Researcher: The target is HypA, a hydrogenase maturation factor from Helicobacter.

Its sequence is: MHEFSIVASLIENCERIAKENNAESIFEIYLEIGRRSGVNAALLQRAFEEFKVGSMCDGAKLFIEDVEVEVFCEFCKKQSQVVEICYTKCPLCQNEGVKIVKGTEMLIKRLVME

The starting design, an 88-residue minibinder, is: NNPRSFFLSVNVFGNRARARRRAGEGSLSREMIEVLDMIDILRAAIRQAERLLRLRGYDDPKLREIYRDLKAELREYEQILAELRRQQ

Co-folded model of the target and the binder:
Amino acid sequence: MHEFSIVASLIENCERIAKENNAESIFEIYLEIGRRSGVNAALLQRAFEEFKVGSMCDGAKLFIEDVEVEVFCEFCKKQSQVVEICYTKCPLCQNEGVKIVKGTEMLIKRLVME
Amino acid sequence: NNPRSFFLSVNVFGNRARARRRAGEGSLSREMIEVLDMIDILRAAIRQAERLLRLRGYDDPKLREIYRDLKAELREYEQILAELRRQQ
């Protein structure tokens, strides 16, 4: 269910971007998904195959990359990946006071279109 | 065929921020904004499902089920929104 809503928004925004760039067909879509998004990539692929029919994405292939959460540590002044469930500690120095800077959004990273 | 690559960093829900700005003249809770965003997403999905039903005819039982489920989910979020407004 949630995956069909994501795919509908994905297709709508890809079509908008294509129209803004005077493209008529989308051939490849590169999607970055944060690991903590709770989204199943296989289900998203299946939803995409159903919903792309008749859109500008009709012939498109969807490439999904799961990315790790990254945080910035205010003590180390460095950005690092966090693979554990808890994102409150810096993986380098173990101090608290980190900010999440990557891996919590679903981003369209690349379109191949004509 | 000469397709071109376009390198981006666009949130899949890019237009959802617009809904938050319209509703966020200082009076809406975070919960209400999240519900409004989900309603917008569900409406877009319902439009796509309706388009596909028209294209394939109404004899696709899987697509019909998806459509019914999306509409039921939208009604649930509309009820949540109504409840949140009563609490404001």

What does the site look like?

Modeller: It combines a strand edge with neighbouring helices. The binder's first strand and following loop pair with the target backbone from Met106 to Met113, while its second and third helices meet the target's N-terminus and the region around Phe51. All structures and binding effects here are computed, and none is measured.

Researcher: Binder Arg16, in the first helix, forms a salt bridge with target Glu12. What affinity change is expected from R16P?

Modeller: A predicted increase, so this mutant becomes the baseline. Pro16 gives up the bridge and rests against the target's own Arg16, while the backbone of binder Gly14 gains a hydrogen bond to target Asn13. Proline may steady the start of the helix, and removing a positive charge near the target's arginine may also help.

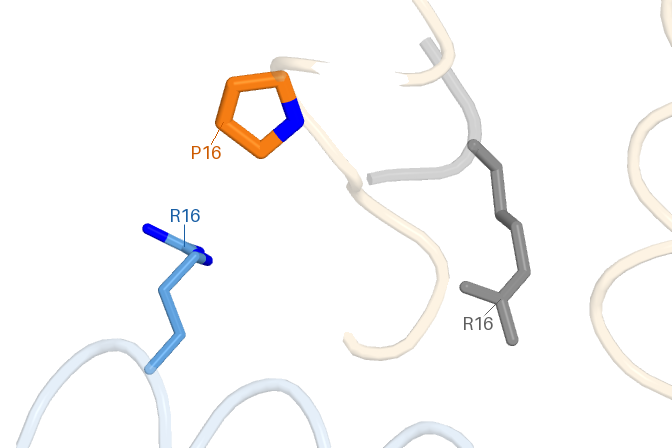
R16P beside target Arg16, with the old binder overlaid on the new pose, the old side chain gray, the new one orange and the target blue. Here and below, any dashes link polar atoms that lie close in one sampled model; only those that persist from model to model count as bonds in the text.

Researcher: Binder Phe13, in the loop, touches target Met1, Ile6, Ser9 and Met106. Binder Ala45, in the second helix, grazes target Phe4, Ser5, Ala8 and Phe51. Does F13V/A45V bind more tightly than the baseline?

Modeller: No, predicted binding is far weaker. Val45 settles against target Ser5, Ala8 and Phe51, but Val13 only brushes target Ser9 and Met106. Losing the ring's broad coverage is a plausible cause, though neither edit is isolated.

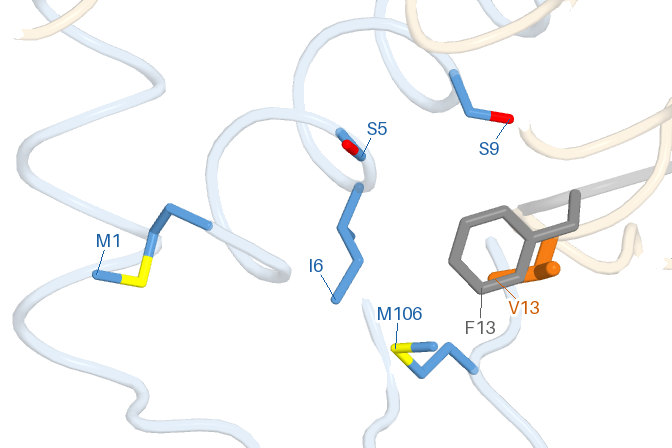
F13V with target Met1, Ile6, Ser9 and Met106.

Researcher: Binder Phe6, on the strand, lies against target Asn21 and Met113 and pairs with the backbone of target Leu111. Binder Arg18, in the first helix, has no lasting contact. What's the likely effect of F6V/R18H?

Modeller: A predicted loss in binding. Val6 keeps the pairing and the Met113 contact but no longer reaches Asn21, and His18 finds no steady partner. Binder Gly14 also loses its hydrogen bond. Either edit could be responsible.

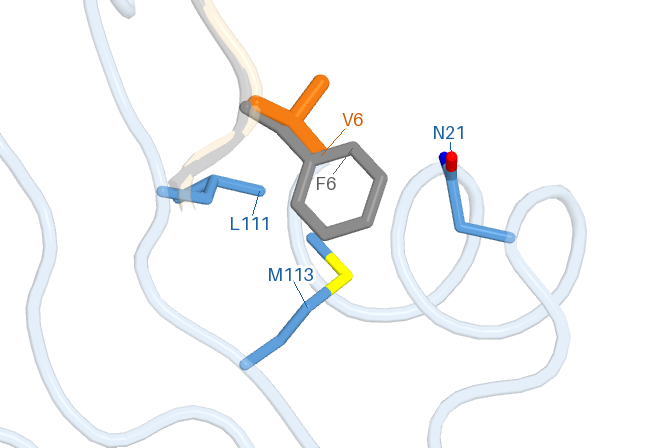
F6V with target Asn21, Leu111 and Met113.

Researcher: Which way does affinity shift with F13P, which replaces the binder ring lying across target Met1, Ile6, Ser9 and Met106?

Modeller: Downward, in the prediction. Pro13 merely skims target Ser9, and binder Val12 loses its backbone hydrogen bonds to target Ser9 and Asn13. Despite new contacts with target Leu107 and Ile108 along the loop, proline probably removes useful packing and distorts the backbone.

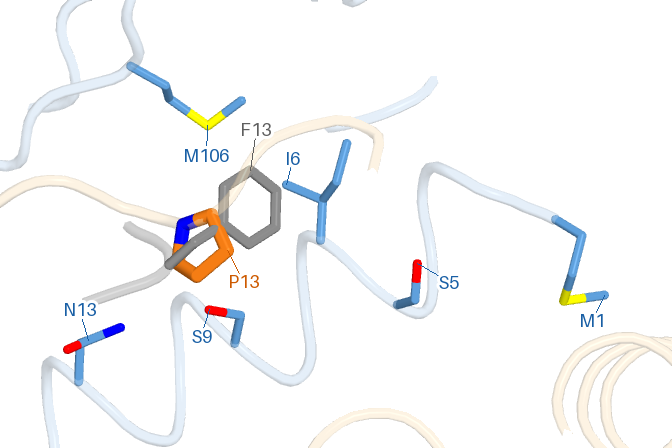
F13P with target Met1, Ile6, Ser9, Asn13 and Met106.

Researcher: Binder Phe7, on the strand, leans on target Arg110. Is F7E an upgrade or a downgrade?

Modeller: Neither; it is modelled as a sideways move, and the baseline stays. Glu7 still lies against Arg110 and adds a salt bridge to it. The cost of pulling water away from the charges may cancel their attraction.

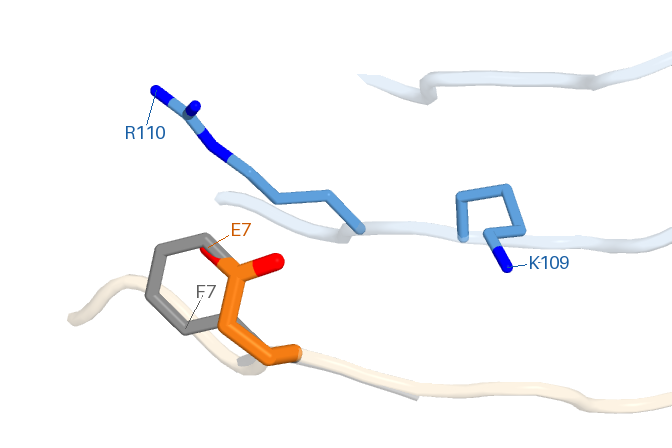
F7E with target Lys109 and Arg110.

Researcher: Binder Leu42, in the second helix, just reaches target Ser5, and binder Phe6 covers target Asn21 and Met113. Could F6V/L42Y weaken the interaction?

Modeller: Unlikely; it is predicted to strengthen it, and both edits join the baseline. Tyr42 sits against target His2 and Ser5 and hydrogen-bonds to the His2 backbone, while Val6 again loses Asn21. Tyrosine's reach and hydroxyl offer a plausible explanation, since F6V also appeared in a losing pair, but L42Y is not isolated.

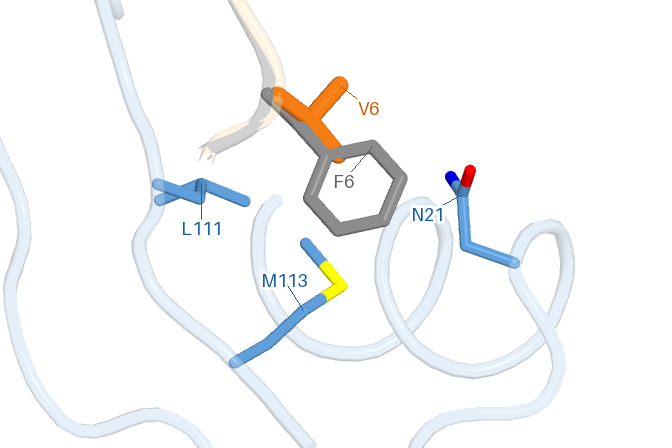
F6V with target Asn21, Leu111 and Met113.

Researcher: Binder Val12, in the loop, nestles among target Ser9, Leu10 and Met106, with backbone hydrogen bonds to target Asn13 and Met106. What affinity change is expected from V12L?

Modeller: A large predicted decrease. Leu12 extends to target Leu31 and Ile108, but binder residues 12 and 14 lose their bonds to target Asn13, and binder Pro16 leaves target Arg16. The longer side chain seems to lever the loop out of position.

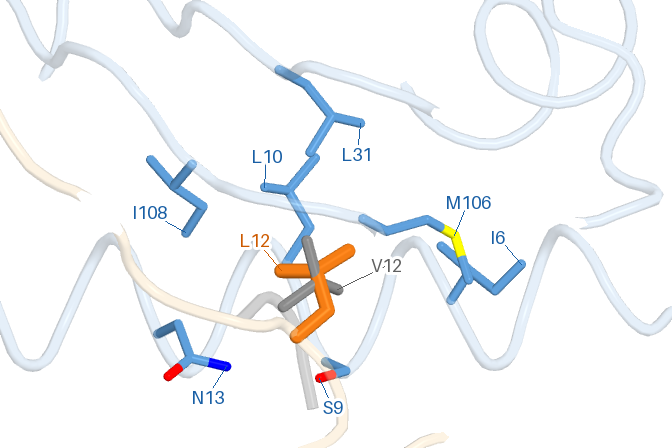
V12L with target Leu10, Asn13, Leu31, Met106 and Ile108.

Researcher: Binder Tyr42 engages target His2 and Ser5, and binder Leu70, in the third helix, touches target His2 and Phe4. Does Y42H/L70M bind more tightly than the baseline?

Modeller: No, computed binding is much weaker. His42 loses the hydrogen bond and hardly reaches Ser5, while Met70 only grazes target Met1, Ser5 and Phe51. Together the edits appear to loosen the hold on the target's N-terminus.

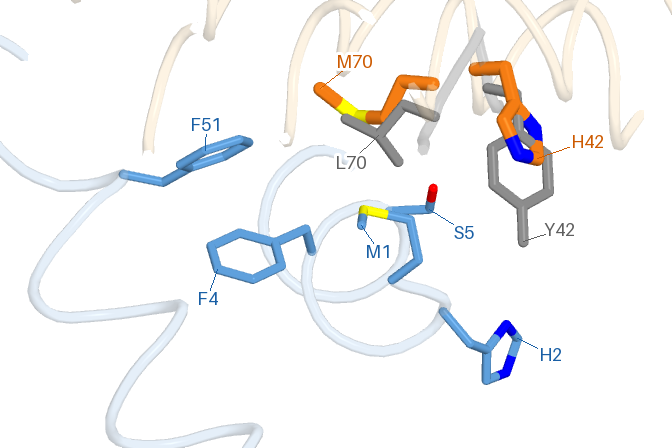
Y42H/L70M with target Met1, His2, Phe4, Ser5 and Phe51.

Researcher: Binder Pro3, just before the strand, touches target Phe27. What's the likely effect of P3I?

Modeller: No real change is predicted, so proline stays. Ile3 contacts target Phe27 and Glu114, and binder Arg4 gains a hydrogen bond to the backbone of target Asn22. These peripheral contacts may simply count for little.

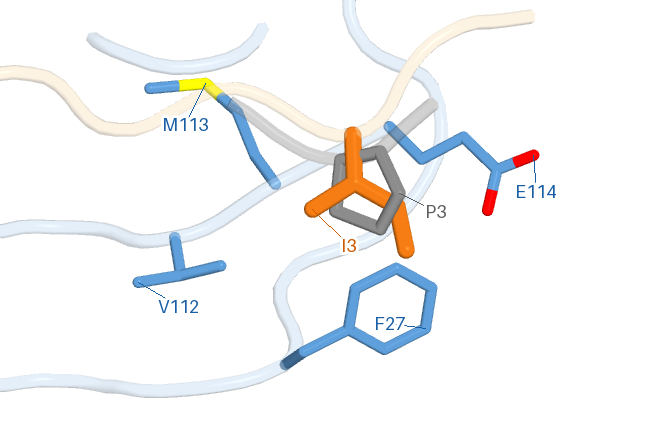
P3I with target Phe27 and Glu114.

Researcher: Binder Arg4, on the strand, hydrogen-bonds to the backbone of target Asn21 and pairs with target Met113. Which way does R4V shift affinity?

Modeller: Neither way; predicted affinity is about the same, and arginine stays. Val4 loses the Asn21 bond, and binder Pro3 slips off target Phe27. The backbone pairing survives, which may be what matters here.

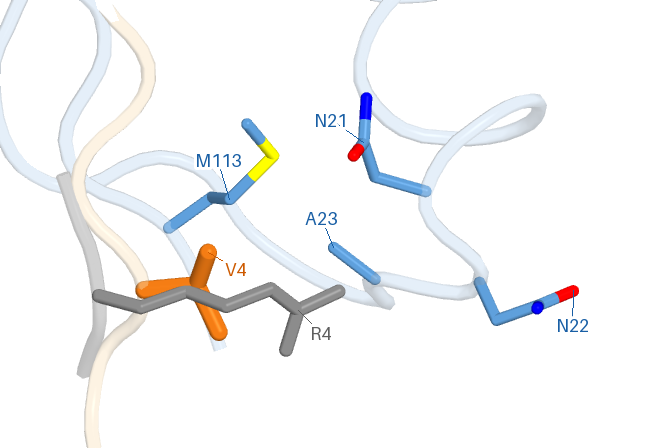
R4V with target Asn21 and Met113.

Researcher: Binder Phe7 still rests on target Arg110. On the present baseline, is F7E an upgrade or a downgrade?

Modeller: Again a predicted sideways move, and it is not kept. Glu7 makes the same salt bridge, while binder Asn1 loses touch with target Glu114. An aromatic ring and a carboxylate seem to suit this arginine about equally.

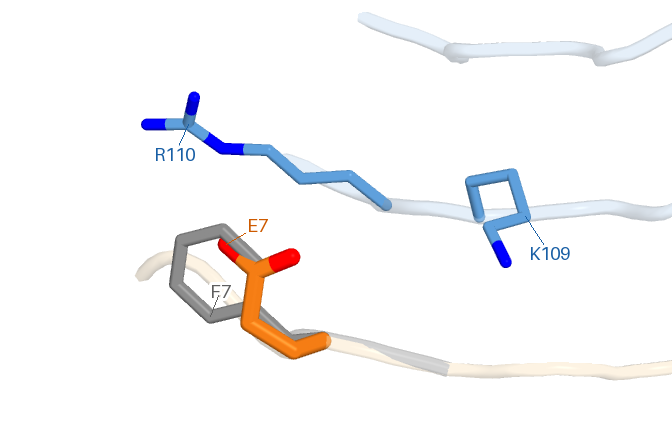
F7E with target Lys109 and Arg110.

Researcher: Binder Lys62, in the third helix, has no stable contact with the target. Could K62H weaken the interaction?

Modeller: Unlikely; it is expected to strengthen it, and this mutant becomes the baseline. His62 hydrogen-bonds to target Glu50, which gives up its salt bridge with binder Arg56. The shorter, less flexible histidine may present a better-placed donor than lysine does.

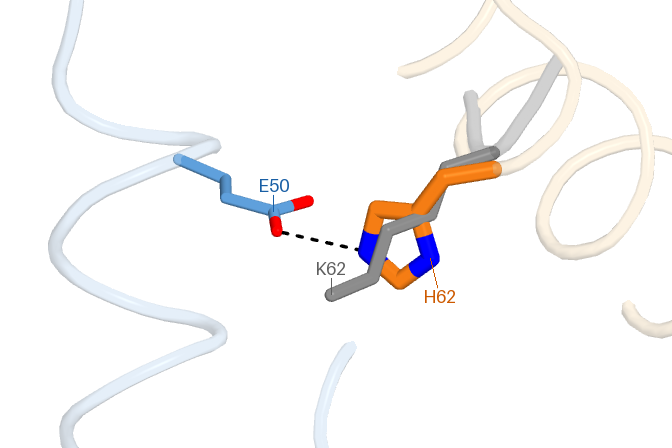
K62H with target Glu50.

Researcher: Binder Val12 sits among target Ser9, Leu10 and Met106, and binder Phe13 covers target Met1, Ile6, Ser9 and Met106. What affinity change is expected from V12A/F13R?

Modeller: A predicted decrease. Ala12 gains backbone hydrogen bonds and touches target Met106 and Ile108. Arg13 keeps Ile6 and Met106 and bonds to the backbone of target Ser37, but loses Met1 and Ser9. The new polar contacts probably cannot replace the lost packing, though the edits' shares are unknown.

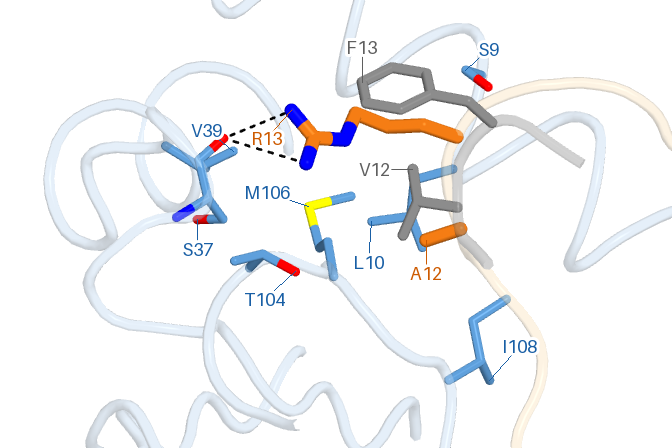
V12A/F13R with target Ser9, Leu10, Ser37, Met106 and Ile108.

Researcher: Binder Arg4 bonds to target Asn21 and Met113, and binder Val12 fits against target Ser9, Leu10 and Met106. Does R4I/V12L bind more tightly than the baseline?

Modeller: No, modelled binding is far weaker. Ile4 keeps the backbone pairing and lies against Asn21 and Met113. Leu12 again reaches target Leu31 and Ile108, while binder Phe13, Gly14 and Pro16 all lose contacts. The earlier single mutant makes V12L the likelier cause.

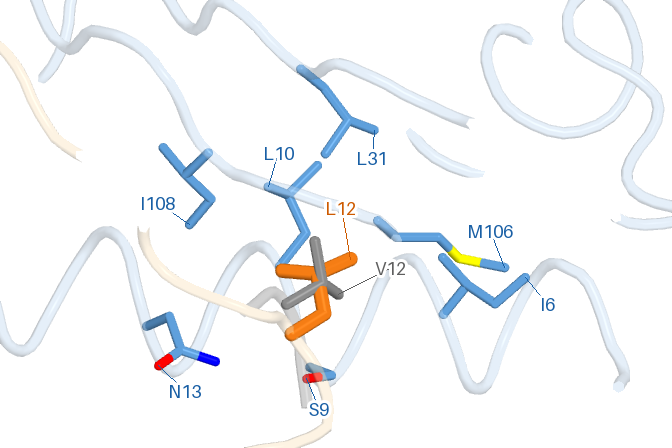
V12L with target Ser9, Leu10, Leu31, Met106 and Ile108.

Researcher: With binder Val12 making those same contacts, what's the likely effect of V12L alone on this baseline?

Modeller: A large predicted loss, even without R4I. Leu12 sits as before, binder Phe13 comes away from target Ile6 and Ser9, and binder Gly14 loses target Asn13. The extra bulk apparently gains contacts at its neighbours' expense.

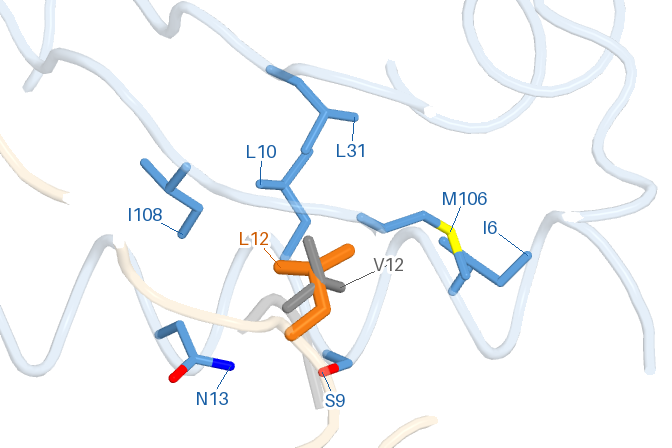
V12L with target Ile6, Ser9, Asn13, Leu31 and Ile108.

Researcher: Binder Asn11, in the loop, hydrogen-bonds to target Glu105. Is N11S an upgrade or a downgrade?

Modeller: Neither, by the prediction, so asparagine stays. Ser11 only brushes target Asn13, Glu105, Met106 and Leu107, which suggests the original hydrogen bond contributes little.

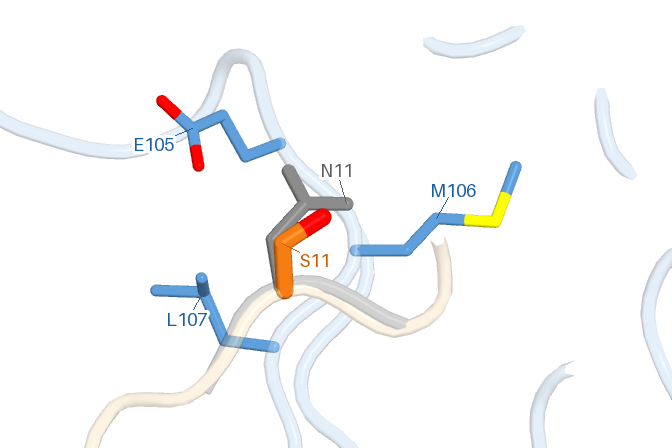
N11S with target Glu105, Met106 and Leu107.

Researcher: Could N11R, replacing that same binder partner of target Glu105, weaken the interaction?

Modeller: Yes, it is predicted to weaken it. Arg11 forms a salt bridge with Glu105, but binder Tyr42 loses contact with target His2, and binder Gln48 replaces binder Arg51 in bonding to the backbone of target Phe51. The binder may shift to accommodate arginine; the local contacts don't explain the loss.

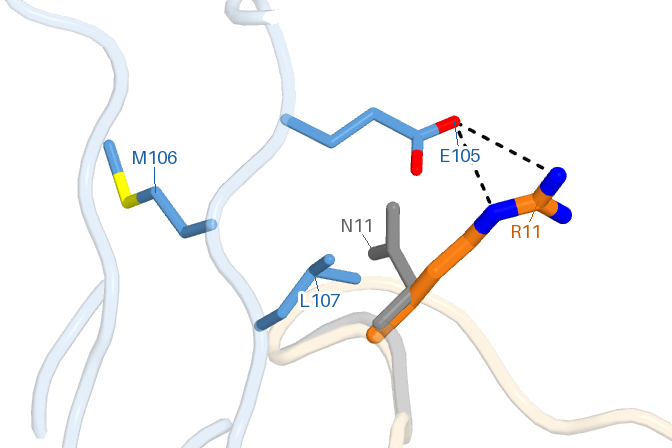
N11R with target Glu105, Met106 and Leu107.

Researcher: Which design is best overall?

Modeller: The one carrying F6V/R16P/L42Y/K62H. It is predicted to bind far better than the starting design, and its interface is modelled with confidence.

Its sequence is: NNPRSVFLSVNVFGNPARARRRAGEGSLSREMIEVLDMIDIYRAAIRQAERLLRLRGYDDPHLREIYRDLKAELREYEQILAELRRQQ

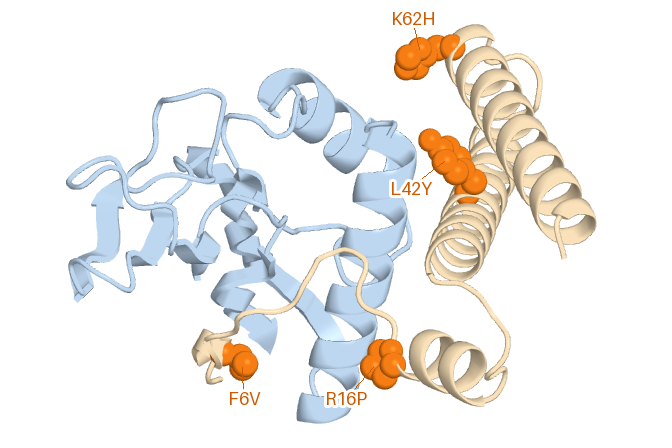
The whole final complex, with the target pale blue, the binder pale orange and the side chains that differ from the start as orange spheres.

Researcher: What does this target want from a binder?

Modeller: The predictions favor backbone pairing along target Met106 to Met113, with hydrophobic binder Leu8 and Val10 against target Ile17 and Ile108. In the binder's loop they favor a compact valine at 12 and a broad aromatic ring at 13, followed by proline at 16.

On the binder's helices, they favor histidine at 62 as a partner for target Glu50, and tyrosine at 42 together with leucine at 70 against the target's N-terminal residues. In the final model, Tyr42 keeps its packing there but lacks its earlier hydrogen bond. Binder positions 3, 4 and 7 tolerate the single edits tried, and 11 accepts serine.

They argue against leucine at binder position 12, giving up the ring at 13, arginine at 11, and histidine at 42 combined with methionine at 70. An added salt bridge or deeper hydrophobic contact need not improve predicted binding, especially when contacts elsewhere are lost.